# How an Antibody Reads the Helical Face of a RelE-Family Toxin

The target is a toxin of the RelE/StbE family from Bdellovibrionales, the mRNA interferase half of a type II toxin-antitoxin system; the sequence may cover only one domain. Such toxins stop translation by cutting mRNA. The binder is an antibody Fv, with one heavy and one light variable domain.

Target sequence: MTQIRNTKKCKKRFKKDIERGLFSREDLIVLKLWAKEMEEFGPKYIEDSYEWRDHALERQWQGYRASCFSTSGRIIYKIIDEKTVEICEVERITPDHDYKK

Starting design: VH: DVQLQESGPSLVKPSQTLSLTCSVTGDLVISAHMSWIRKFPGNRLEYMGYVLLNGRARYNPSLKSRISITRDTSKNQYYLDLNSVTTEDTATYYCANHTLTYWGQGTLVTVSA VL: DIVLTQSPATLSVTPGNSVSLSCRASQSVSDFLHWYQQKSHESPRLLIKAASRRDSGIPSRFSGSGSGTDFTLSINSVETEDFGMYFCQQFKSSPWTFGGGTKLEIK

Residues are numbered sequentially along each chain as shown, not by an antibody scheme. Everything said here about structure or binding is computed, and nothing has been measured.

The site is mostly helical. Target Ile29, Val30 and Leu33 form a greasy patch, with Phe41 and Tyr45 further along. Charges surround them: Glu26, Glu40, Asp48 and Glu51 are negative, Arg25, Lys32, Lys36 and Lys44 positive. In the starting model, the heavy chain covers the first patch and reaches Glu51, while the light chain sits over Phe41, Tyr45 and Asp48.

## Heavy CDR1 and CDR2 over the first helix

The first design, heavy Val29Gly + Asn54Ser, changes one residue in each loop. It is predicted to diminish binding strongly, so the incumbent stays. Val29 rests against target Lys32 and Leu33. Asn54 touches Glu26 and Val30 and hydrogen-bonds to Asp27 and to the backbone of Phe69. The variant is not placed reliably, so its new contacts cannot be read. Glycine has no side chain to cover Leu33, which may contribute, but the pair cannot be separated.

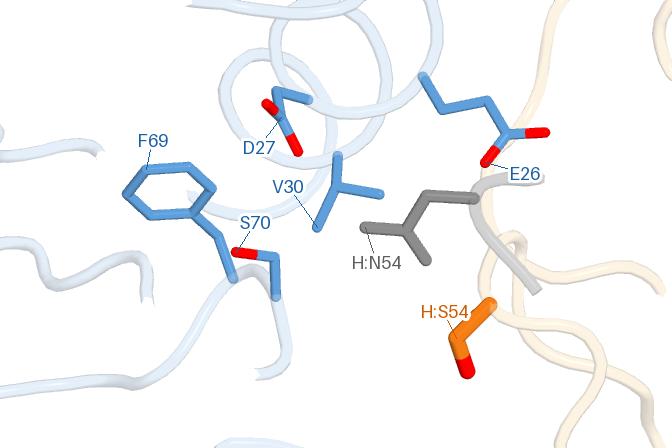
Heavy Asn54Ser near target Glu26, Asp27, Val30, Phe69 and Ser70, with the old side chain in gray, the new one in orange and the target in blue. Each close-up shows one of several predicted models, with close polar atoms joined by dashes; the text goes by what most predictions agree on, which may be fewer bonds.

Next comes heavy Arg56Lys, in CDR2. Computed binding goes down, and the incumbent is kept. Both side chains hydrogen-bond to the backbone of target Glu51 and Cys68, but lysine gives up arginine's contact with Ser70. That loss may outweigh both the relief of leaving target Arg53, a like charge, and a new salt bridge between light Arg53 and target Glu40.

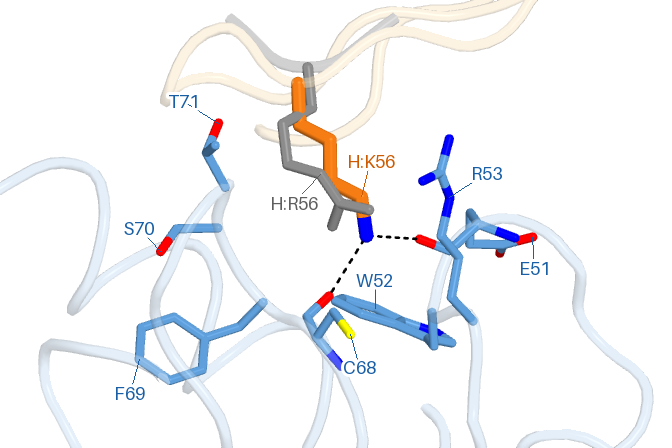
Heavy Arg56Lys beside target Glu51, Trp52, Arg53, Cys68, Phe69, Ser70 and Thr71.

Heavy Leu53Glu + Arg58Tyr also falls in CDR2. The modelled interface deteriorates badly, and the incumbent remains. Leu53 sits on target Glu26 and Ile29, and Arg58 on target Tyr50. No trustworthy pose shows what replaces these contacts. A glutamate facing Glu26 would probably be repelled, though Arg58Tyr may share the blame.

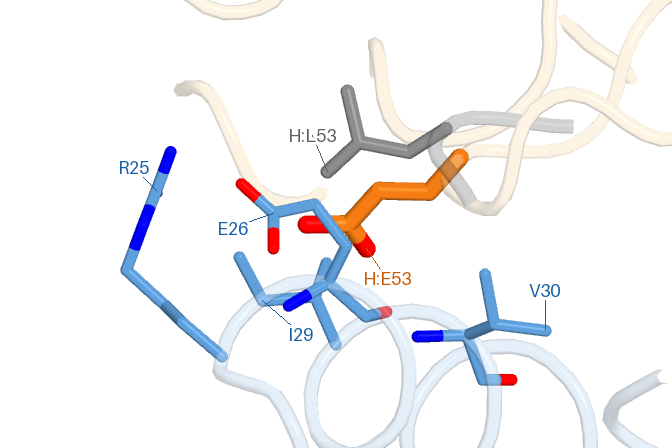
Heavy Leu53Glu, laid onto the earlier design's pose, near target Arg25, Glu26, Ile29 and Val30.

## Light CDR3 and the heavy loops

Heavy Tyr50Asn + light Phe91Leu + light Lys92Tyr spans both chains. It is far inferior by the score and is not carried forward. In the incumbent, heavy Tyr50 lies against target Glu51, light Phe91 covers Phe41 and Tyr45, and light Lys92 forms a salt bridge with Asp48. The variant's own contacts are too uncertain to describe. Removing the positive charge opposite Asp48 is one plausible cost among three changes.

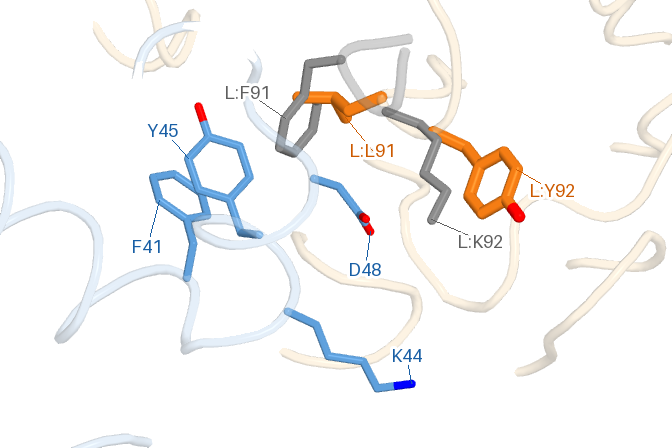
Light Phe91Leu and Lys92Tyr near target Phe41, Lys44, Tyr45 and Asp48.

Heavy Leu28Tyr + Val29Leu alters neighbors in CDR1. The pair is predicted to be deleterious, and the incumbent holds. Tyr28 keeps only a slight contact with target Arg25, losing Leu28's light touch on Ile29. Leu29 trades Leu33 for Ile29 while staying on Lys32. Nearby, heavy His33 loses its hydrogen bond to Glu51 and heavy Asn54 its bond to Asp27, while several greasy contacts appear. The bulkier side chains may disturb this polar network.

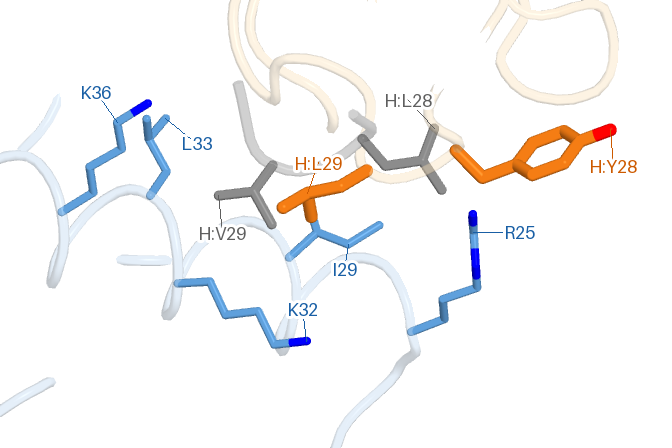
Heavy Val29Leu and Leu28Tyr near target Arg25, Ile29, Lys32, Leu33 and Lys36.

Heavy Leu52Gly + light Phe91Leu joins CDR2 with light CDR3. Computed binding goes down sharply, leaving the incumbent in place. Leu52 contacts target Val30, and Phe91 contacts Phe41 and Tyr45. The model gives no dependable view of the variant. Both changes shrink greasy surface, a likely cost, but their shares are unknown.

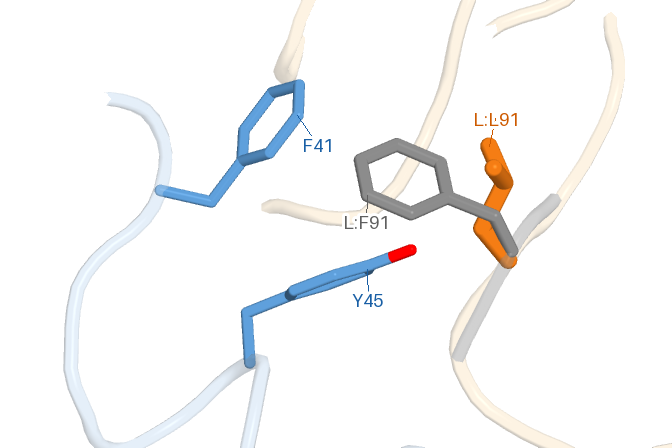
Light Phe91Leu, laid onto the earlier design's pose, beside target Phe41 and Tyr45.

## Light framework and CDR2 around Glu40

Light Lys49Ile + Arg53Asp changes a framework residue and a CDR2 residue. It is predicted to diminish binding by a wide margin, and the incumbent stands. Lys49 forms a salt bridge with target Glu40; Arg53 hydrogen-bonds to that residue's backbone and rests on Phe41. The variant's pose is unreliable, but the pair removes two positive charges beside Glu40 and adds a negative one, which is probably unfavorable.

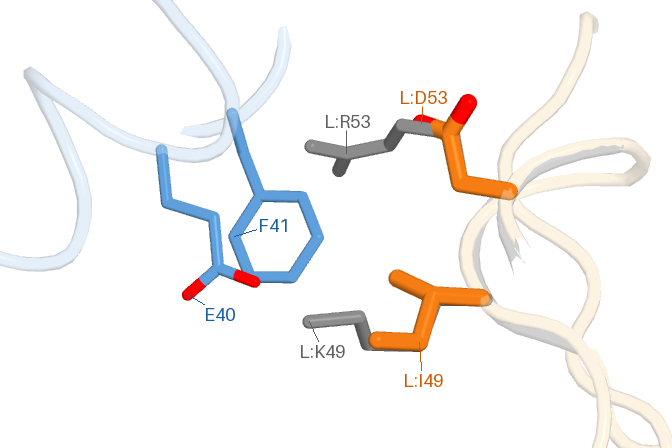
Light Arg53Asp and Lys49Ile, laid onto the earlier design's pose, near target Glu40 and Phe41.

## The tip of heavy CDR2 and the end of heavy CDR3

Heavy Asn54Asp + light Pro95Ile touches heavy CDR2 and light CDR3. The modelled interface improves, and this design becomes the incumbent. The contacts do not explain why. Asp54 keeps none of Asn54's contacts with target Glu26, Asp27, Val30 and Phe69, and light residue 95 has no lasting contact before or after. Heavy His33 gains Leu33 and Trp52 but loses its hydrogen bond to Glu51, and heavy Val29 reaches Lys36.

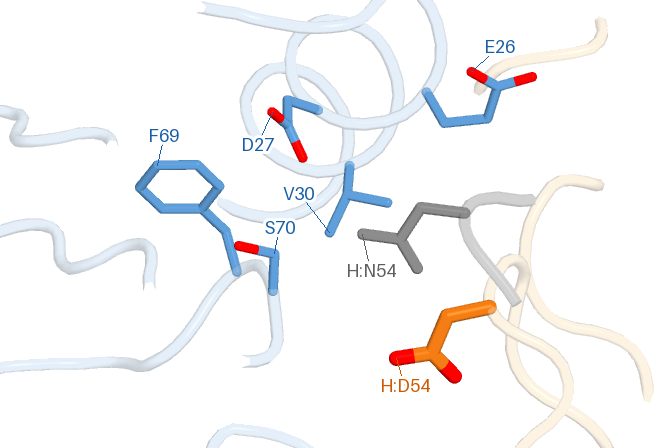
Heavy Asn54Asp near target Glu26, Asp27, Val30, Phe69 and Ser70.

Heavy Thr101Glu sits late in CDR3. It is superior by the score and becomes the incumbent. Thr101 has no stable contact with the target, whereas Glu101 comes close to Glu40, a like charge that would normally be unwelcome. Heavy Val29 also loses Lys36. The gain therefore has no visible source in these contacts.

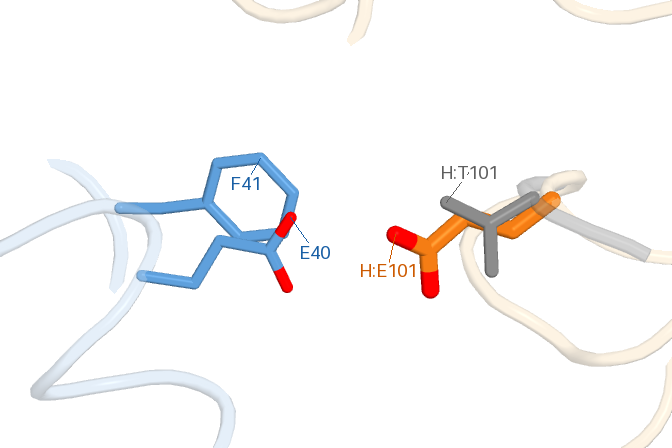
Heavy Thr101Glu beside target Glu40 and Phe41.

## The greasy anchors of both chains

Heavy Leu53Met + light Lys49Tyr pairs a CDR2 residue with a framework one. Predicted binding drops steeply, so the incumbent is retained. Leu53 now covers target Glu26, Ile29 and Val30, while Lys49 holds its salt bridge with Glu40. The variant cannot be placed with confidence. Tyrosine cannot replace lysine's charge opposite Glu40, a probable loss, but methionine's effect is not isolated.

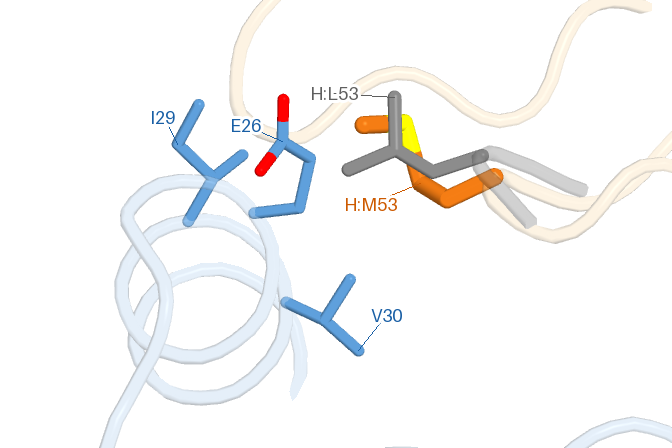
Heavy Leu53Met, laid onto the earlier design's pose, near target Glu26, Ile29 and Val30.

Light Phe91Leu, in CDR3, is tested here alone. It is predicted to be deleterious, and the incumbent stays. Leucine still touches the same two target residues, Phe41 and Tyr45. What it lacks is an aromatic ring to set against two aromatic neighbors, which may be why it scores lower.

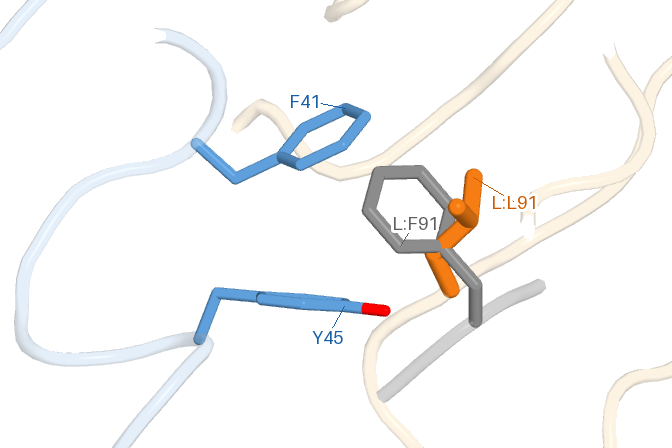
Light Phe91Leu beside target Phe41 and Tyr45.

Heavy Val29Glu returns to CDR1. Computed binding goes down, and the incumbent is unchanged. Glu29 gains a salt bridge with target Lys32 and touches Ile29, but gives up Leu33. A charged side chain is probably a poor match for this greasy patch, even with lysine nearby.

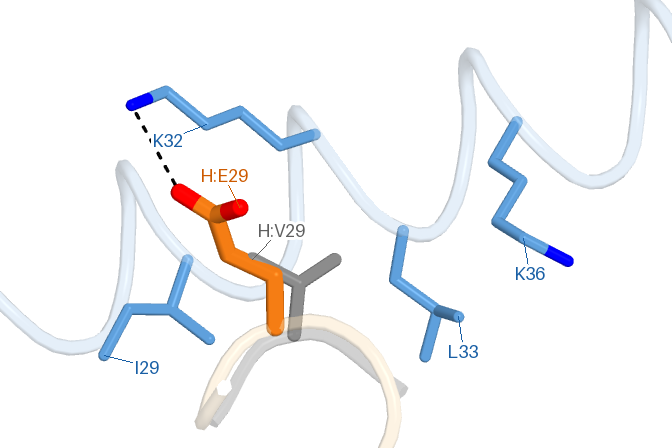
Heavy Val29Glu near target Ile29, Lys32, Leu33 and Lys36.

## Heavy CDR3, the CDR1 core and the chain junction

Heavy Arg58Tyr + Thr99Gln combines CDR2 and CDR3. It is predicted to boost binding and becomes the incumbent. Arg58 touches only target Tyr50; Tyr58 touches both Tyr50 and Glu51. Thr99 makes only faint contacts with Glu37, Phe41 and Tyr45, while Gln99 lies on Phe41 and hydrogen-bonds to Tyr45. The longer polar side chain may help, but the two changes are not separated. Heavy Tyr50 also gains a hydrogen bond to Glu51, as heavy His33 loses one.

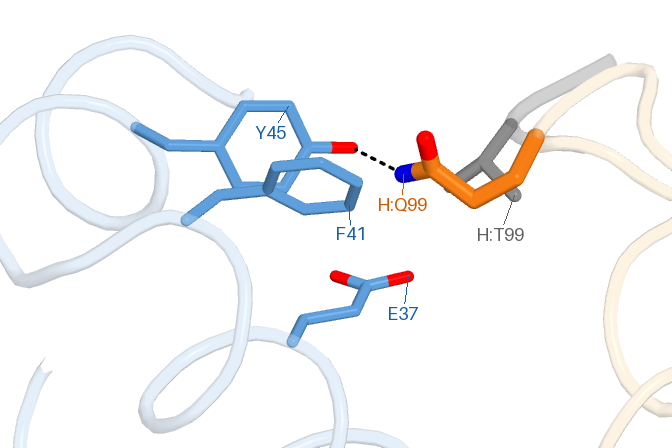
Heavy Thr99Gln near target Glu37, Phe41 and Tyr45.

Heavy Ser31Ala + Met34Leu stays within CDR1. It is predicted to be neutral, and the incumbent is kept. None of the four side chains makes a lasting target contact, which fits the flat result. Heavy Arg56 does gain a hydrogen bond to the backbone of Glu51, without a visible benefit.

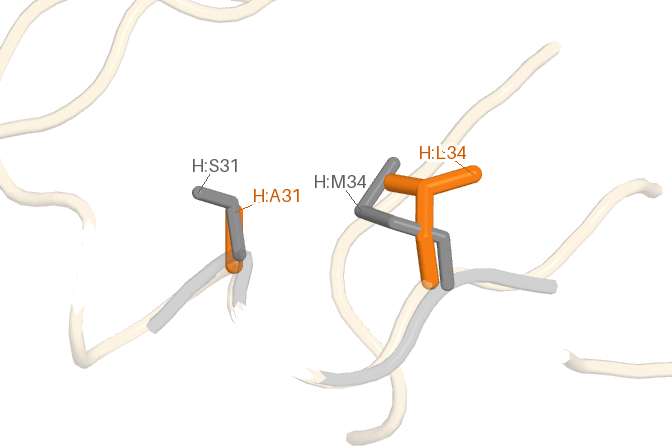
Heavy Ser31Ala and Met34Leu, with no target residue close enough to be drawn.

Heavy Ile30Leu + Leu52Thr + light Trp96His draws on three loops. The modelled interface improves, and this design becomes the incumbent. Leu30 settles against target Lys36, which Ile30 only grazes. Residue 52 contacts Glu51 as either leucine or threonine, the polar threonine perhaps suiting that charge better. Light Trp96 gives up a faint contact with Tyr45. No single change can claim the gain.

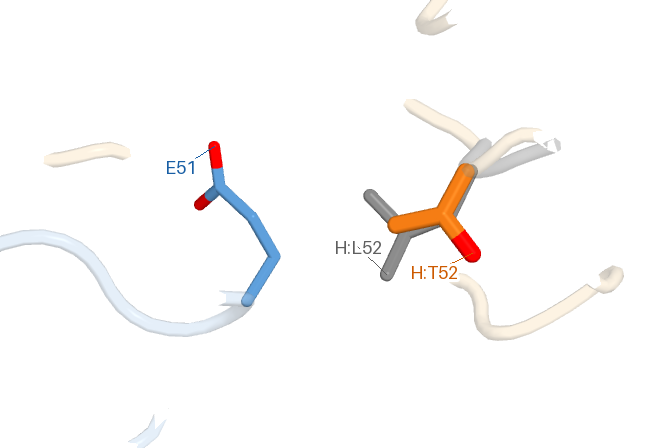
Heavy Leu52Thr beside target Glu51.

## The complete interface

That incumbent is the overall best, predicted to be far superior to the starting design.

Final design: VH: DVQLQESGPSLVKPSQTLSLTCSVTGDLVLSAHMSWIRKFPGNRLEYMGYVTLDGRAYYNPSLKSRISITRDTSKNQYYLDLNSVTTEDTATYYCANHQLEYWGQGTLVTVSA VL: DIVLTQSPATLSVTPGNSVSLSCRASQSVSDFLHWYQQKSHESPRLLIKAASRRDSGIPSRFSGSGSGTDFTLSINSVETEDFGMYFCQQFKSSIHTFGGGTKLEIK

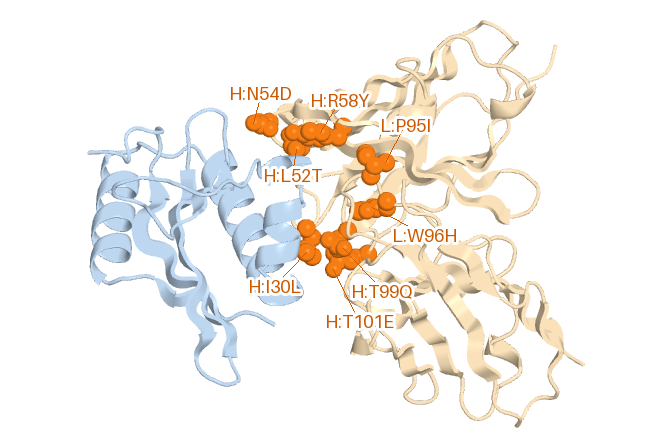
The whole final complex, with the target in pale blue, the binder in pale orange and the side chains that differ from the start as orange spheres.

In its confident model, heavy Glu101 forms a salt bridge with target Lys36 while still close to Glu40. Light Lys49 does the reverse, pairing with Glu40 near Lys36.

## What this target wants from a binder

The predictions favor a compact greasy residue at heavy 29, over Lys32 and Leu33: glutamate alone lowers the score, and glycine and leucine lose in pairs. Leucine at heavy 53 suits Ile29 and Val30, though both replacements were tested with partners. At light 91 an aromatic ring is favored over leucine against Phe41 and Tyr45, and this change was isolated.

Around Glu51, the predictions favor arginine over lysine at heavy 56, also an isolated comparison. Tyrosine at heavy 58 and threonine at heavy 52 belong to improved combinations, as does glutamine at heavy 99 near Tyr45. Positive residues at light 49 and 53 suit Glu40, and lysine at light 92 suits Asp48, but their replacements were never tried alone. Glutamate at heavy 101 is favored by itself; aspartate at heavy 54 is favored only alongside a second change, for reasons the contacts leave open.

What to avoid, by these predictions, is charge on the greasy patch, lost aromatic cover over Phe41 and Tyr45, and negative charge in the light chain beside Glu40.